# Mutating a nanobody against a bacterial DUF3768 domain-containing protein

Target, a DUF3768 domain-containing protein: MPEVNASKIAALNDQARRTFTGCRTVITLGVQALDDLSGLLDKVRRFDAFTPDNDPYGEHDFGSFIHGGQTIFWKFDYYDLDITMHSPDPSDLTVTARVLTIMLADEY

Starting nanobody (VHH): QLQLVESGGGLVQAGGSLRLSCTASGSGYDMGWFRQGPGKEREFVAYIRSGSGGKYYADSVKGRFTISRDNAKNTLYLQMNSLKSEDTAVYYCAALEPSGQSLSVWGKGTRVTVSS

A model of the two together, with the target as the first chain:
Amino acid sequence: MPEVNASKIAALNDQARRTFTGCRTVITLGVQALDDLSGLLDKVRRFDAFTPDNDPYGEHDFGSFIHGGQTIFWKFDYYDLDITMHSPDPSDLTVTARVLTIMLADEY
Amino acid sequence: QLQLVESGGGLVQAGGSLRLSCTASGSGYDMGWFRQGPGKEREFVAYIRSGSGGKYYADSVKGRFTISRDNAKNTLYLQMNSLKSEDTAVYYCAALEPSGQSLSVWGKGTRVTVSS
């Protein structure tokens, strides 16, 4: 069921986000230039403001917050191990490369 | 080549409503709305995740604006209710490729003017 897979995906995403391990973490130049980057990264690790609106499937794959007056996005994307297409199963670490991107909304 | 075309802007009285549309020539992108008011910097308005459908809104529009998407039509919408004069801006549709690269594509914008 999609909801069962979503719960497993959320657990994998939460572990990766809280530890910055098990994924490739990309921090954009705009984010790196902000004051208090360490505090910003703590906000990413501690993020728990998931709602039915921003997280309708319960995957914990995206969030946003304000840091230094700037809107920050963090998001997961799931690829196959060669990073050529979407992962065939994001709940299966043996076939999935996770990428966590931390970026400014205006870098969109 | 992804192309984005906004429509639905116009002149509206304060308290009124408008619905903006953005037709995309492709699918699979995270998408959002941004705006630039007279003499102001461009600011984020609303965002929707490809696939998961998660949404996020700027505090200034939360509760008044709703982002949505019709995947069959490759069309992004912004329903704007309870419009205020400070909502006057050119509204831009934007798409971000899911490749982890910061490659974004922008529409040319649609103007919204809120009068009292």
């Amino acid at each position: 069921m999609p909801e069962v897979n979503a719960s497993k995906i959320a657990a994998l995403n939460d572990q990766a986000r809280r530890t910055f391990t098990g994924c490739r973490t990309v921090i954009t130049l705009g984010v790196q230039a902000l004051d208090d980057l360490s505090g910003l990264l703590d906000k990413v690790r501690r993020f728990d403001a998931f709602t039915p609106d921003n997280d309708p499937y319960g995957e914990h794959d995206f969030g946003s917050f304000i840091h230094g007056g700037q809107t920050i996005f963090w998001k997961f994307d799931y690829y196959d191990l060669d990073i050529t297409m979407h992962s065939p199963d994001p709940s299966d670490l043996t076939v999935t490369a996770r990428v966590l991107t931390i970026m400014l909304a205006d870098e969109y | 080549q992804l192309q984005l075309v906004e429509s639905g802007g116009g002149l509206v009285q304060a308290g009124g409503s408008l619905r903006l549309s953005c037709t995309a020539s492709g699918s699979g992108y995270d998408m959002g709305w941004f705006r630039q008011g007279p003499g102001k910097e461009r600011e984020f308005v609303a965002y929707i995740r490809s696939g998961s459908g998660g949404k996020y809104y700027a505090d200034s529009v939360k509760g008044r604006f709703t982002i949505s998407r019709d995947n069959a039509k490759n069309t992004l919408y912004l329903q704007m209710n309870s419009l205020k004069s400070e909502d006057t801006a050119v509204y831009y549709c934007a798409a971000l490729e899911p490749s982890g690269q910061s490659l974004s594509v922008w529409g040319k914008g649609t103007r919204v003017t809120v009068s009292s």

The target site spans strands bearing aromatic Phe62 and Phe73 and charged Lys75 and Asp77, loop residues including Asp53 and Asp61, and the chain's end from Ala105 to Tyr108. All structures and binding outcomes here are predicted, not measured. Numbering is sequential along each chain, with no antibody scheme, and every mutation is in the binder.

## Trial 1: Ser52Leu + Lys55Thr

In the starting design, Ser52 hydrogen-bonds to target Asp61, and Lys55 pairs its backbone with that of target Asp53. By the model, the variant is less likely to bind, so the start remains the working design. No reliable placement emerges. Leucine cannot replace the serine's hydrogen bond, but either mutation could be responsible.

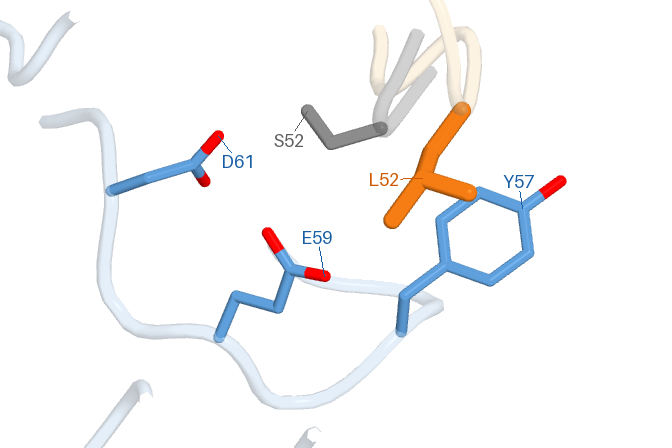
Ser52Leu, with the old side chain gray, the new one orange, and target Tyr57, Glu59 and Asp61 blue. The close-ups each come from a single predicted structure, whose polar contacts are dashed; the text follows the consensus of the predictions, so the two can differ.

## Trial 2: Met31Tyr + Ala95Phe + Ser104Tyr

All three original residues meet target Tyr108: Met31 through a backbone hydrogen bond, Ala95 by a glancing contact, and Ser104 by bonding to its backbone. The model finds this variant less likely to bind, and it is dropped. Its docking is uncertain; three added rings may crowd the site or disturb the nanobody's fold.

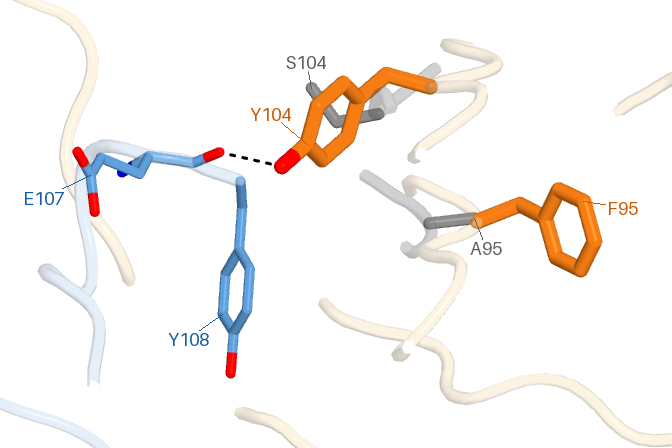
Ser104Tyr and Ala95Phe beside target Glu107 and Tyr108.

## Trial 3: Tyr47Phe + Leu96Thr

Tyr47 rests against target Phe62, Phe73 and Tyr108, and Leu96 against target Met103 and Tyr108. The variant is more likely to bind, by the model, and becomes the working design.

Phe47 keeps the same aromatic partners, while Thr96 only grazes target Tyr108. Binder Gly28 and Ser52 gain contacts with target His86 and Glu59, respectively, and binder Met31 and Phe34 lose theirs with target Tyr108. The aromatic patch may prefer a side chain without a hydroxyl, though neither mutation is tested alone.

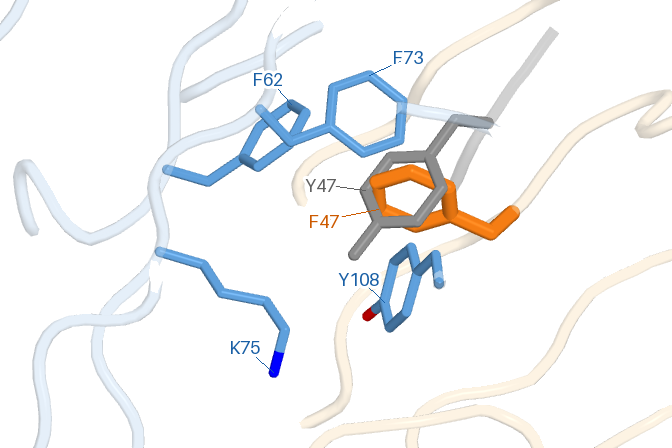
Tyr47Phe among target Phe62, Phe73, Lys75 and Tyr108.

## Trial 4: Ser52Gly

Ser52 now touches target Glu59 as well as bonding to target Asp61. With glycine, binding is far less likely in the model, and serine stays. The complex has no dependable arrangement, plausibly because the hydroxyl is gone and the loop is more flexible.

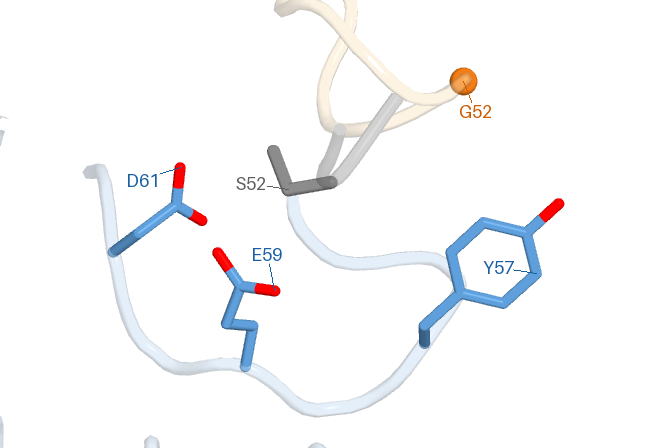
Ser52Gly laid onto the working design's pose, near target Tyr57, Glu59 and Asp61.

## Trial 5: Phe47Tyr + Ser52Gly + Leu103Gly

Phe47 sits on the target's aromatic patch, Ser52 meets target Glu59 and Asp61, and Leu103 leans on target Tyr108. The model rates the combination far less likely to bind, and it is discarded. Its position is unresolved. Ser52Gly alone could account for the loss, so little follows about the other two mutations.

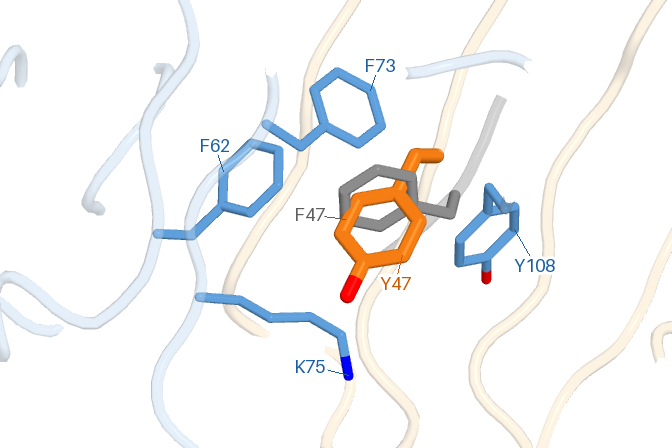
Phe47Tyr with target Phe62, Phe73, Lys75 and Tyr108.

## Trial 6: Ser52Arg + Ser99Thr + Gln101Leu

Ser52 contacts target Glu59 and Asp61, Ser99 contacts target Tyr79 and Thr84, and Gln101 hydrogen-bonds to target Lys75 and Tyr79. This variant is far less likely to bind, by the model, and is not kept.

Arg52 forms a salt bridge with target Glu59 and Thr99 holds target Tyr79, but Leu101 finds no lasting partner. Binder Gly100 and Ser102 also lose hydrogen bonds. These polar losses may outweigh the new bridge.

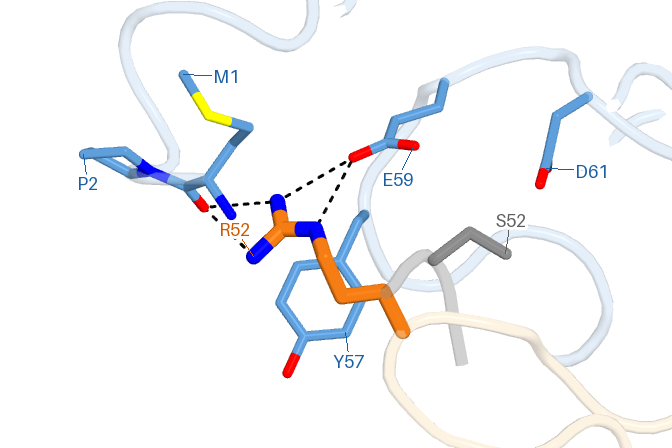
Ser52Arg near target Tyr57, Glu59 and Asp61.

## Trial 7: Gly28Gln + Arg49Phe + Leu103Trp

The Gly28 backbone bonds to target His86, Arg49 forms salt bridges with target Asp61 and Asp77, and Leu103 touches target Tyr108. Modelled binding becomes far less likely, and the working design stands.

The binder shifts, with Trp103 lying along the target's final residues. Gln28 has no stable contact, Phe49 touches only target Lys75, and binder Ser52 loses its partners. The missing salt bridges are a plausible cause, though not an isolated one.

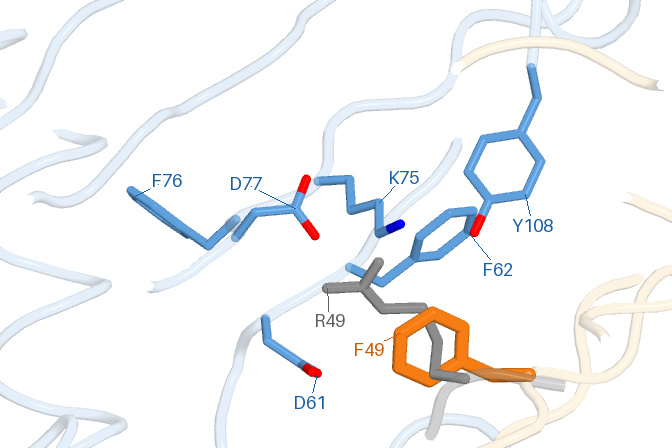
Arg49Phe amid target Asp61, Phe62, Lys75 and Asp77.

## Trial 8: Lys55Asn

Lys55 shares a backbone hydrogen bond with target Asp53. The asparagine variant is far less likely to bind, according to the model, so lysine stays. It cannot be placed with confidence. A backbone bond alone does not explain this; the positive charge may matter beside the acidic loop.

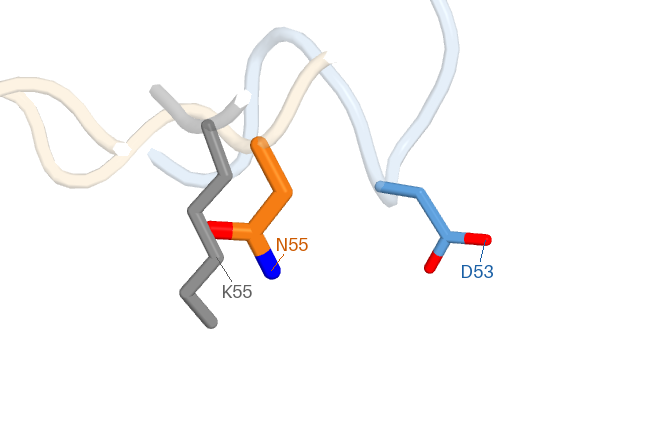
Lys55Asn beside target Asp53.

## Trial 9: Ser52Gly + Thr96Ile

Ser52 engages target Glu59 and Asp61, whereas Thr96 only brushes target Tyr108. By the model, the pair leaves the nanobody far less likely to bind, and neither is retained. No trustworthy complex results, as with Ser52Gly alone, so isoleucine evidently does not compensate.

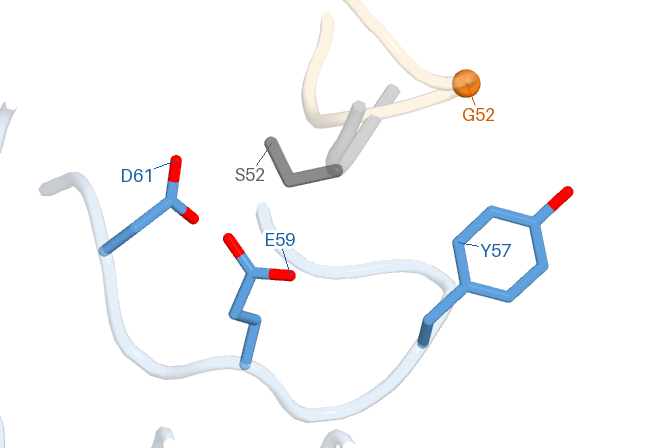
Ser52Gly overlaid on the working design's pose, with target Tyr57, Glu59 and Asp61.

## Trial 10: Gly51Ala

Gly51 makes only marginal contact with target Tyr57. The variant is about as likely to bind in the model, and the working design is unchanged. Ala51 has no consistent target partner, suggesting that its methyl group is tolerated but adds nothing.

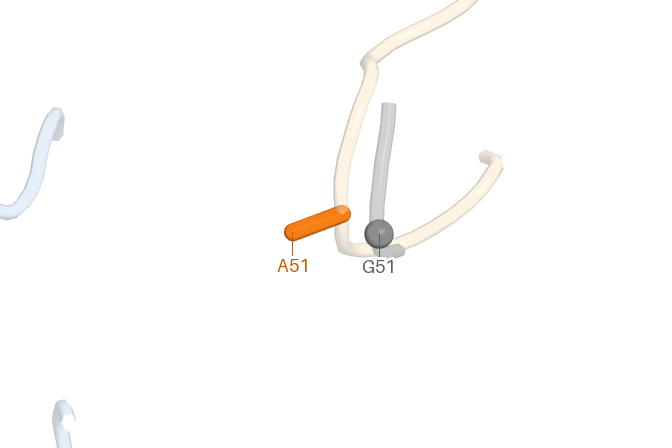
Gly51Ala, with no target residue close enough to draw.

## Trial 11: Ser99Ala + Ser102Asn

Ser99 touches target Thr84 and bonds through its backbone to target Tyr79; Ser102 bonds to the backbone of target Glu107. The modelled likelihood of binding hardly moves, and both serines stay. The contacts with target Thr84 and Glu107 survive, while binder positions 99 and 101 lose bonds to target Tyr79, which may therefore be dispensable.

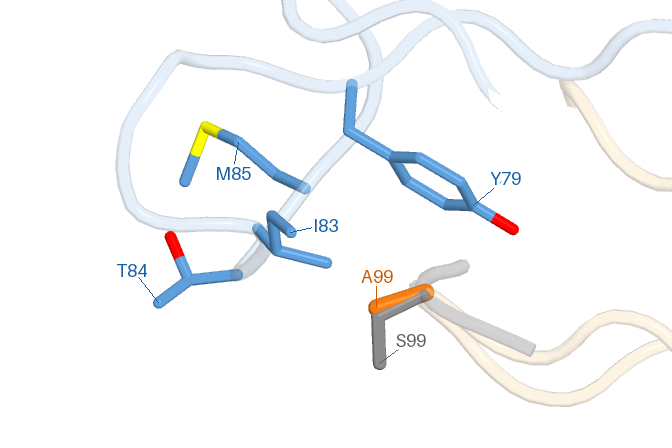
Ser99Ala near target Tyr79 and Thr84.

## Trial 12: Arg49Lys

Besides bridging target Asp61 and Asp77, Arg49 lies against target Phe62 and Lys75 and bonds to the backbone of target Phe76. Lysine makes binding far less likely, by the model, and is rejected. The binder finds no reliable position. Charge alone seems insufficient: arginine's flat guanidinium group can bond to several partners over a wider span.

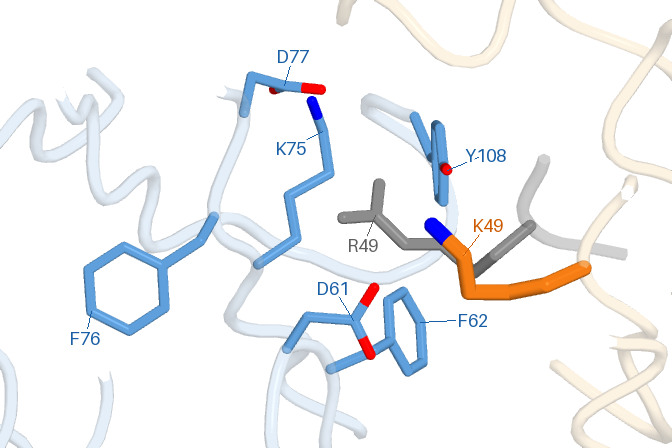
Arg49Lys with target Asp61, Phe62, Phe76 and Asp77.

## Trial 13: Gln101Asp

Gln101 bonds to target Tyr79 and, through its backbone, to target Lys75. The model judges the variant far less likely to bind, and glutamine remains. No convincing docking appears. The shorter, negative side chain may be repelled by nearby target Asp77 or be costly to bury.

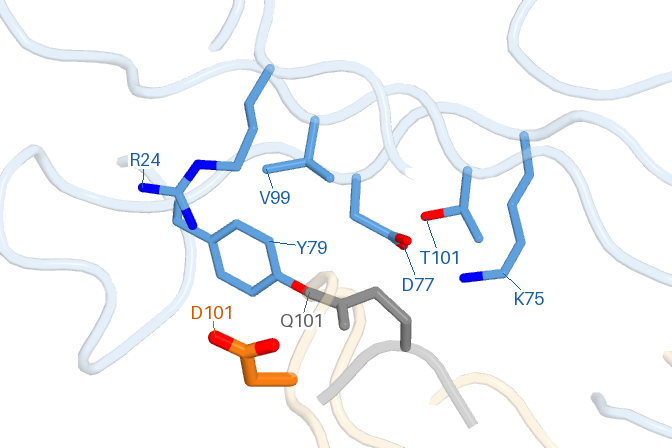
Gln101Asp laid onto the working design's pose, near target Lys75, Asp77 and Tyr79.

## Trial 14: Arg49Glu + Lys55Ser

Arg49 pairs with target Asp61 and Asp77, and Lys55 with the backbone of target Asp53. The variant is far less likely to bind, by the model, and is set aside. Its placement is undetermined. Removing two positive charges and adding a negative one probably suits this acidic surface poorly.

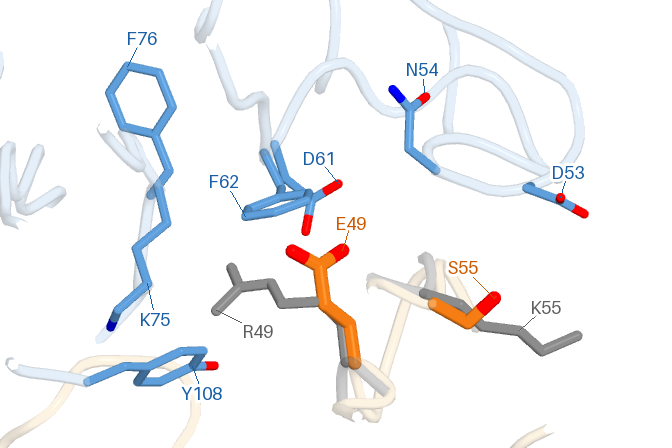
Arg49Glu and Lys55Ser overlaid on the working design's pose, with target Asp53, Asp61 and Lys75.

## Trial 15: Arg49Tyr + Ser52Tyr

Arg49 and Ser52 both engage target Asp61. With two tyrosines, the model finds binding far less likely, and the originals stay. No clear binding mode emerges. Bulky neutral rings probably cannot reproduce the salt bridges and short hydrogen bond.

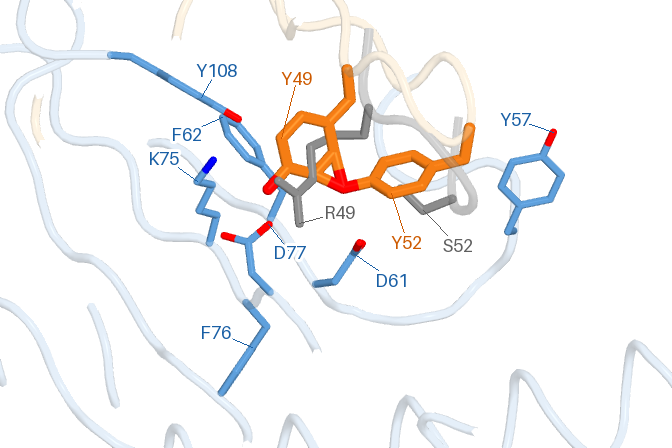
Arg49Tyr and Ser52Tyr near target Tyr57, Asp61 and Asp77.

## Trial 16: Phe47Leu

Phe47 lies against target Phe62, Phe73 and Tyr108. By the model, the leucine variant is more likely to bind, and it becomes the working design.

Leu47 keeps target Phe62 and Tyr108 but leaves Phe73. Binder Arg49 gains a hydrogen bond to target Tyr108 and binder Tyr56 reaches target Thr71, although binder Gly100 and Ser102 lose hydrogen bonds. A smaller hydrophobic side chain may let its neighbours settle closer.

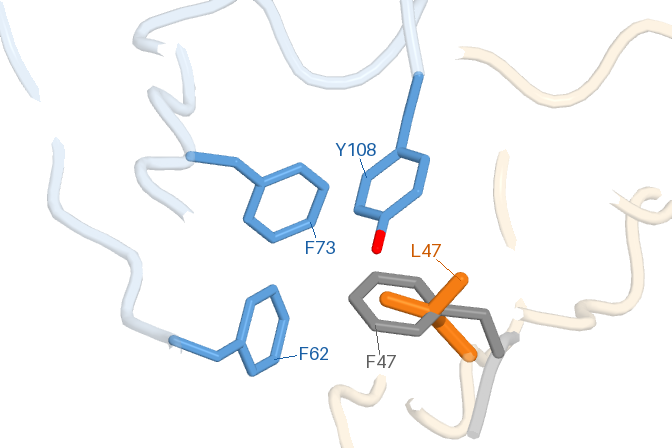
Phe47Leu against target Phe62, Phe73 and Tyr108.

## Trial 17: Gln101Tyr + Leu103Gly + Ser104Tyr

Gln101 bonds to target Lys75 and Tyr79, Leu103 touches target Tyr108 and pairs with its backbone, and Ser104 has no persistent contact. The variant is far more likely to bind, by the model, and becomes the working design.

The binder shifts. Tyr101 spreads over target Val26, Thr28, Thr101, Met103 and Tyr108, and Gly103 keeps the backbone pairing. Tyr104 lies against target Asp106 and Tyr108 and bonds to the backbone of target Ala105. The rings probably bury more surface, perhaps with glycine making room. No single mutation can be credited, and two of them appeared earlier in unfavorable combinations.

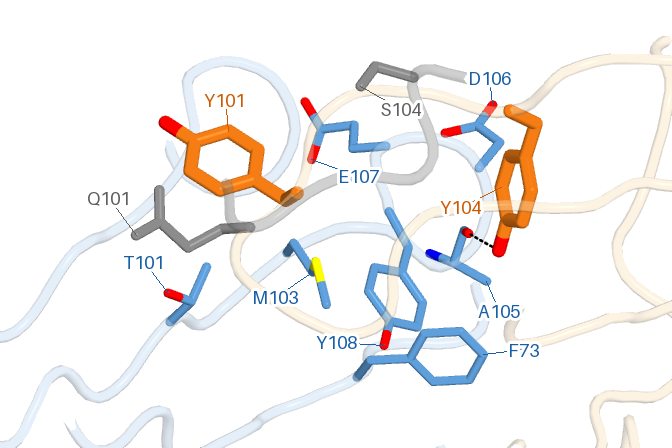
Gln101Tyr and Ser104Tyr with target Thr101, Met103, Ala105, Asp106 and Tyr108.

## Trial 18: Tyr56Trp + Pro98Tyr

Tyr56 contacts target Asn54 and Phe62, and the Pro98 backbone bonds to target Lys75 and Tyr108. Binding is about equally likely in the model, so neither mutation is carried forward.

Trp56 additionally reaches the target's Phe47, Gly63 and Ser64, and Tyr98 adds a hydrogen bond to target Asp61. Binder Lys55 loses its packing against target Asp53. The contacts do not clearly explain the lack of gain.

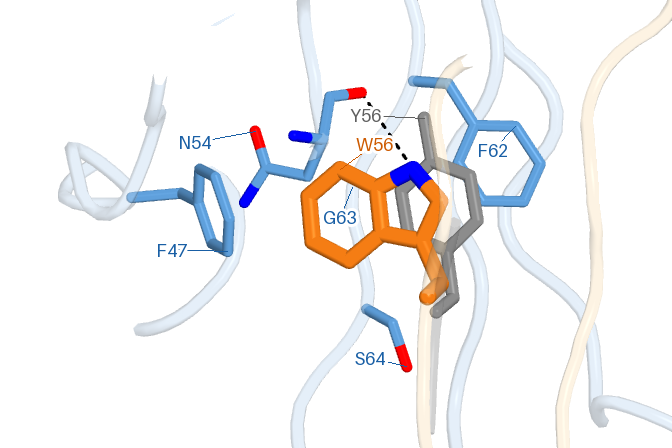
Tyr56Trp among target Phe47, Asn54, Phe62, Gly63 and Ser64.

## The final design

The best design comes from trial 17 and carries Tyr47Leu + Leu96Thr + Gln101Tyr + Leu103Gly + Ser104Tyr. By the model, it is far more likely to bind than the start, and its interface is confidently predicted.

Final sequence: QLQLVESGGGLVQAGGSLRLSCTASGSGYDMGWFRQGPGKEREFVALIRSGSGGKYYADSVKGRFTISRDNAKNTLYLQMNSLKSEDTAVYYCAATEPSGYSGYVWGKGTRVTVSS

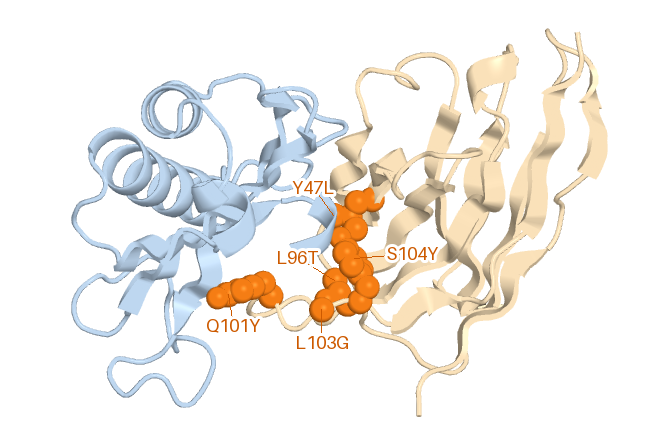
The final complex, with the target pale blue, the binder pale orange, and side chains that differ from the start as orange spheres.

## What this target wants from a binder

Along the target's acidic loop, the predictions favor binder Arg49, Ser52 and Lys55. In the final complex, Arg49 and Lys55 form salt bridges with target Asp61 and Asp53, respectively, while Ser52 rests on target Tyr57.

On the aromatic patch, they favor a compact hydrophobic residue at binder position 47, with leucine ahead of phenylalanine. Around target Tyr108, they favor binder Tyr101, Gly103 and Tyr104 as a set, combining ring contacts with backbone hydrogen bonds.

The predictions argue against replacing binder Arg49 (even with lysine), putting glycine at 52, exchanging Lys55 for asparagine, or placing aspartate at 101. Bulky residues at 52 also fare poorly, though they are tested only in combinations. The mutations tried at binder positions 51, 56, 98, 99 and 102 bring no predicted gain, even where they add contacts.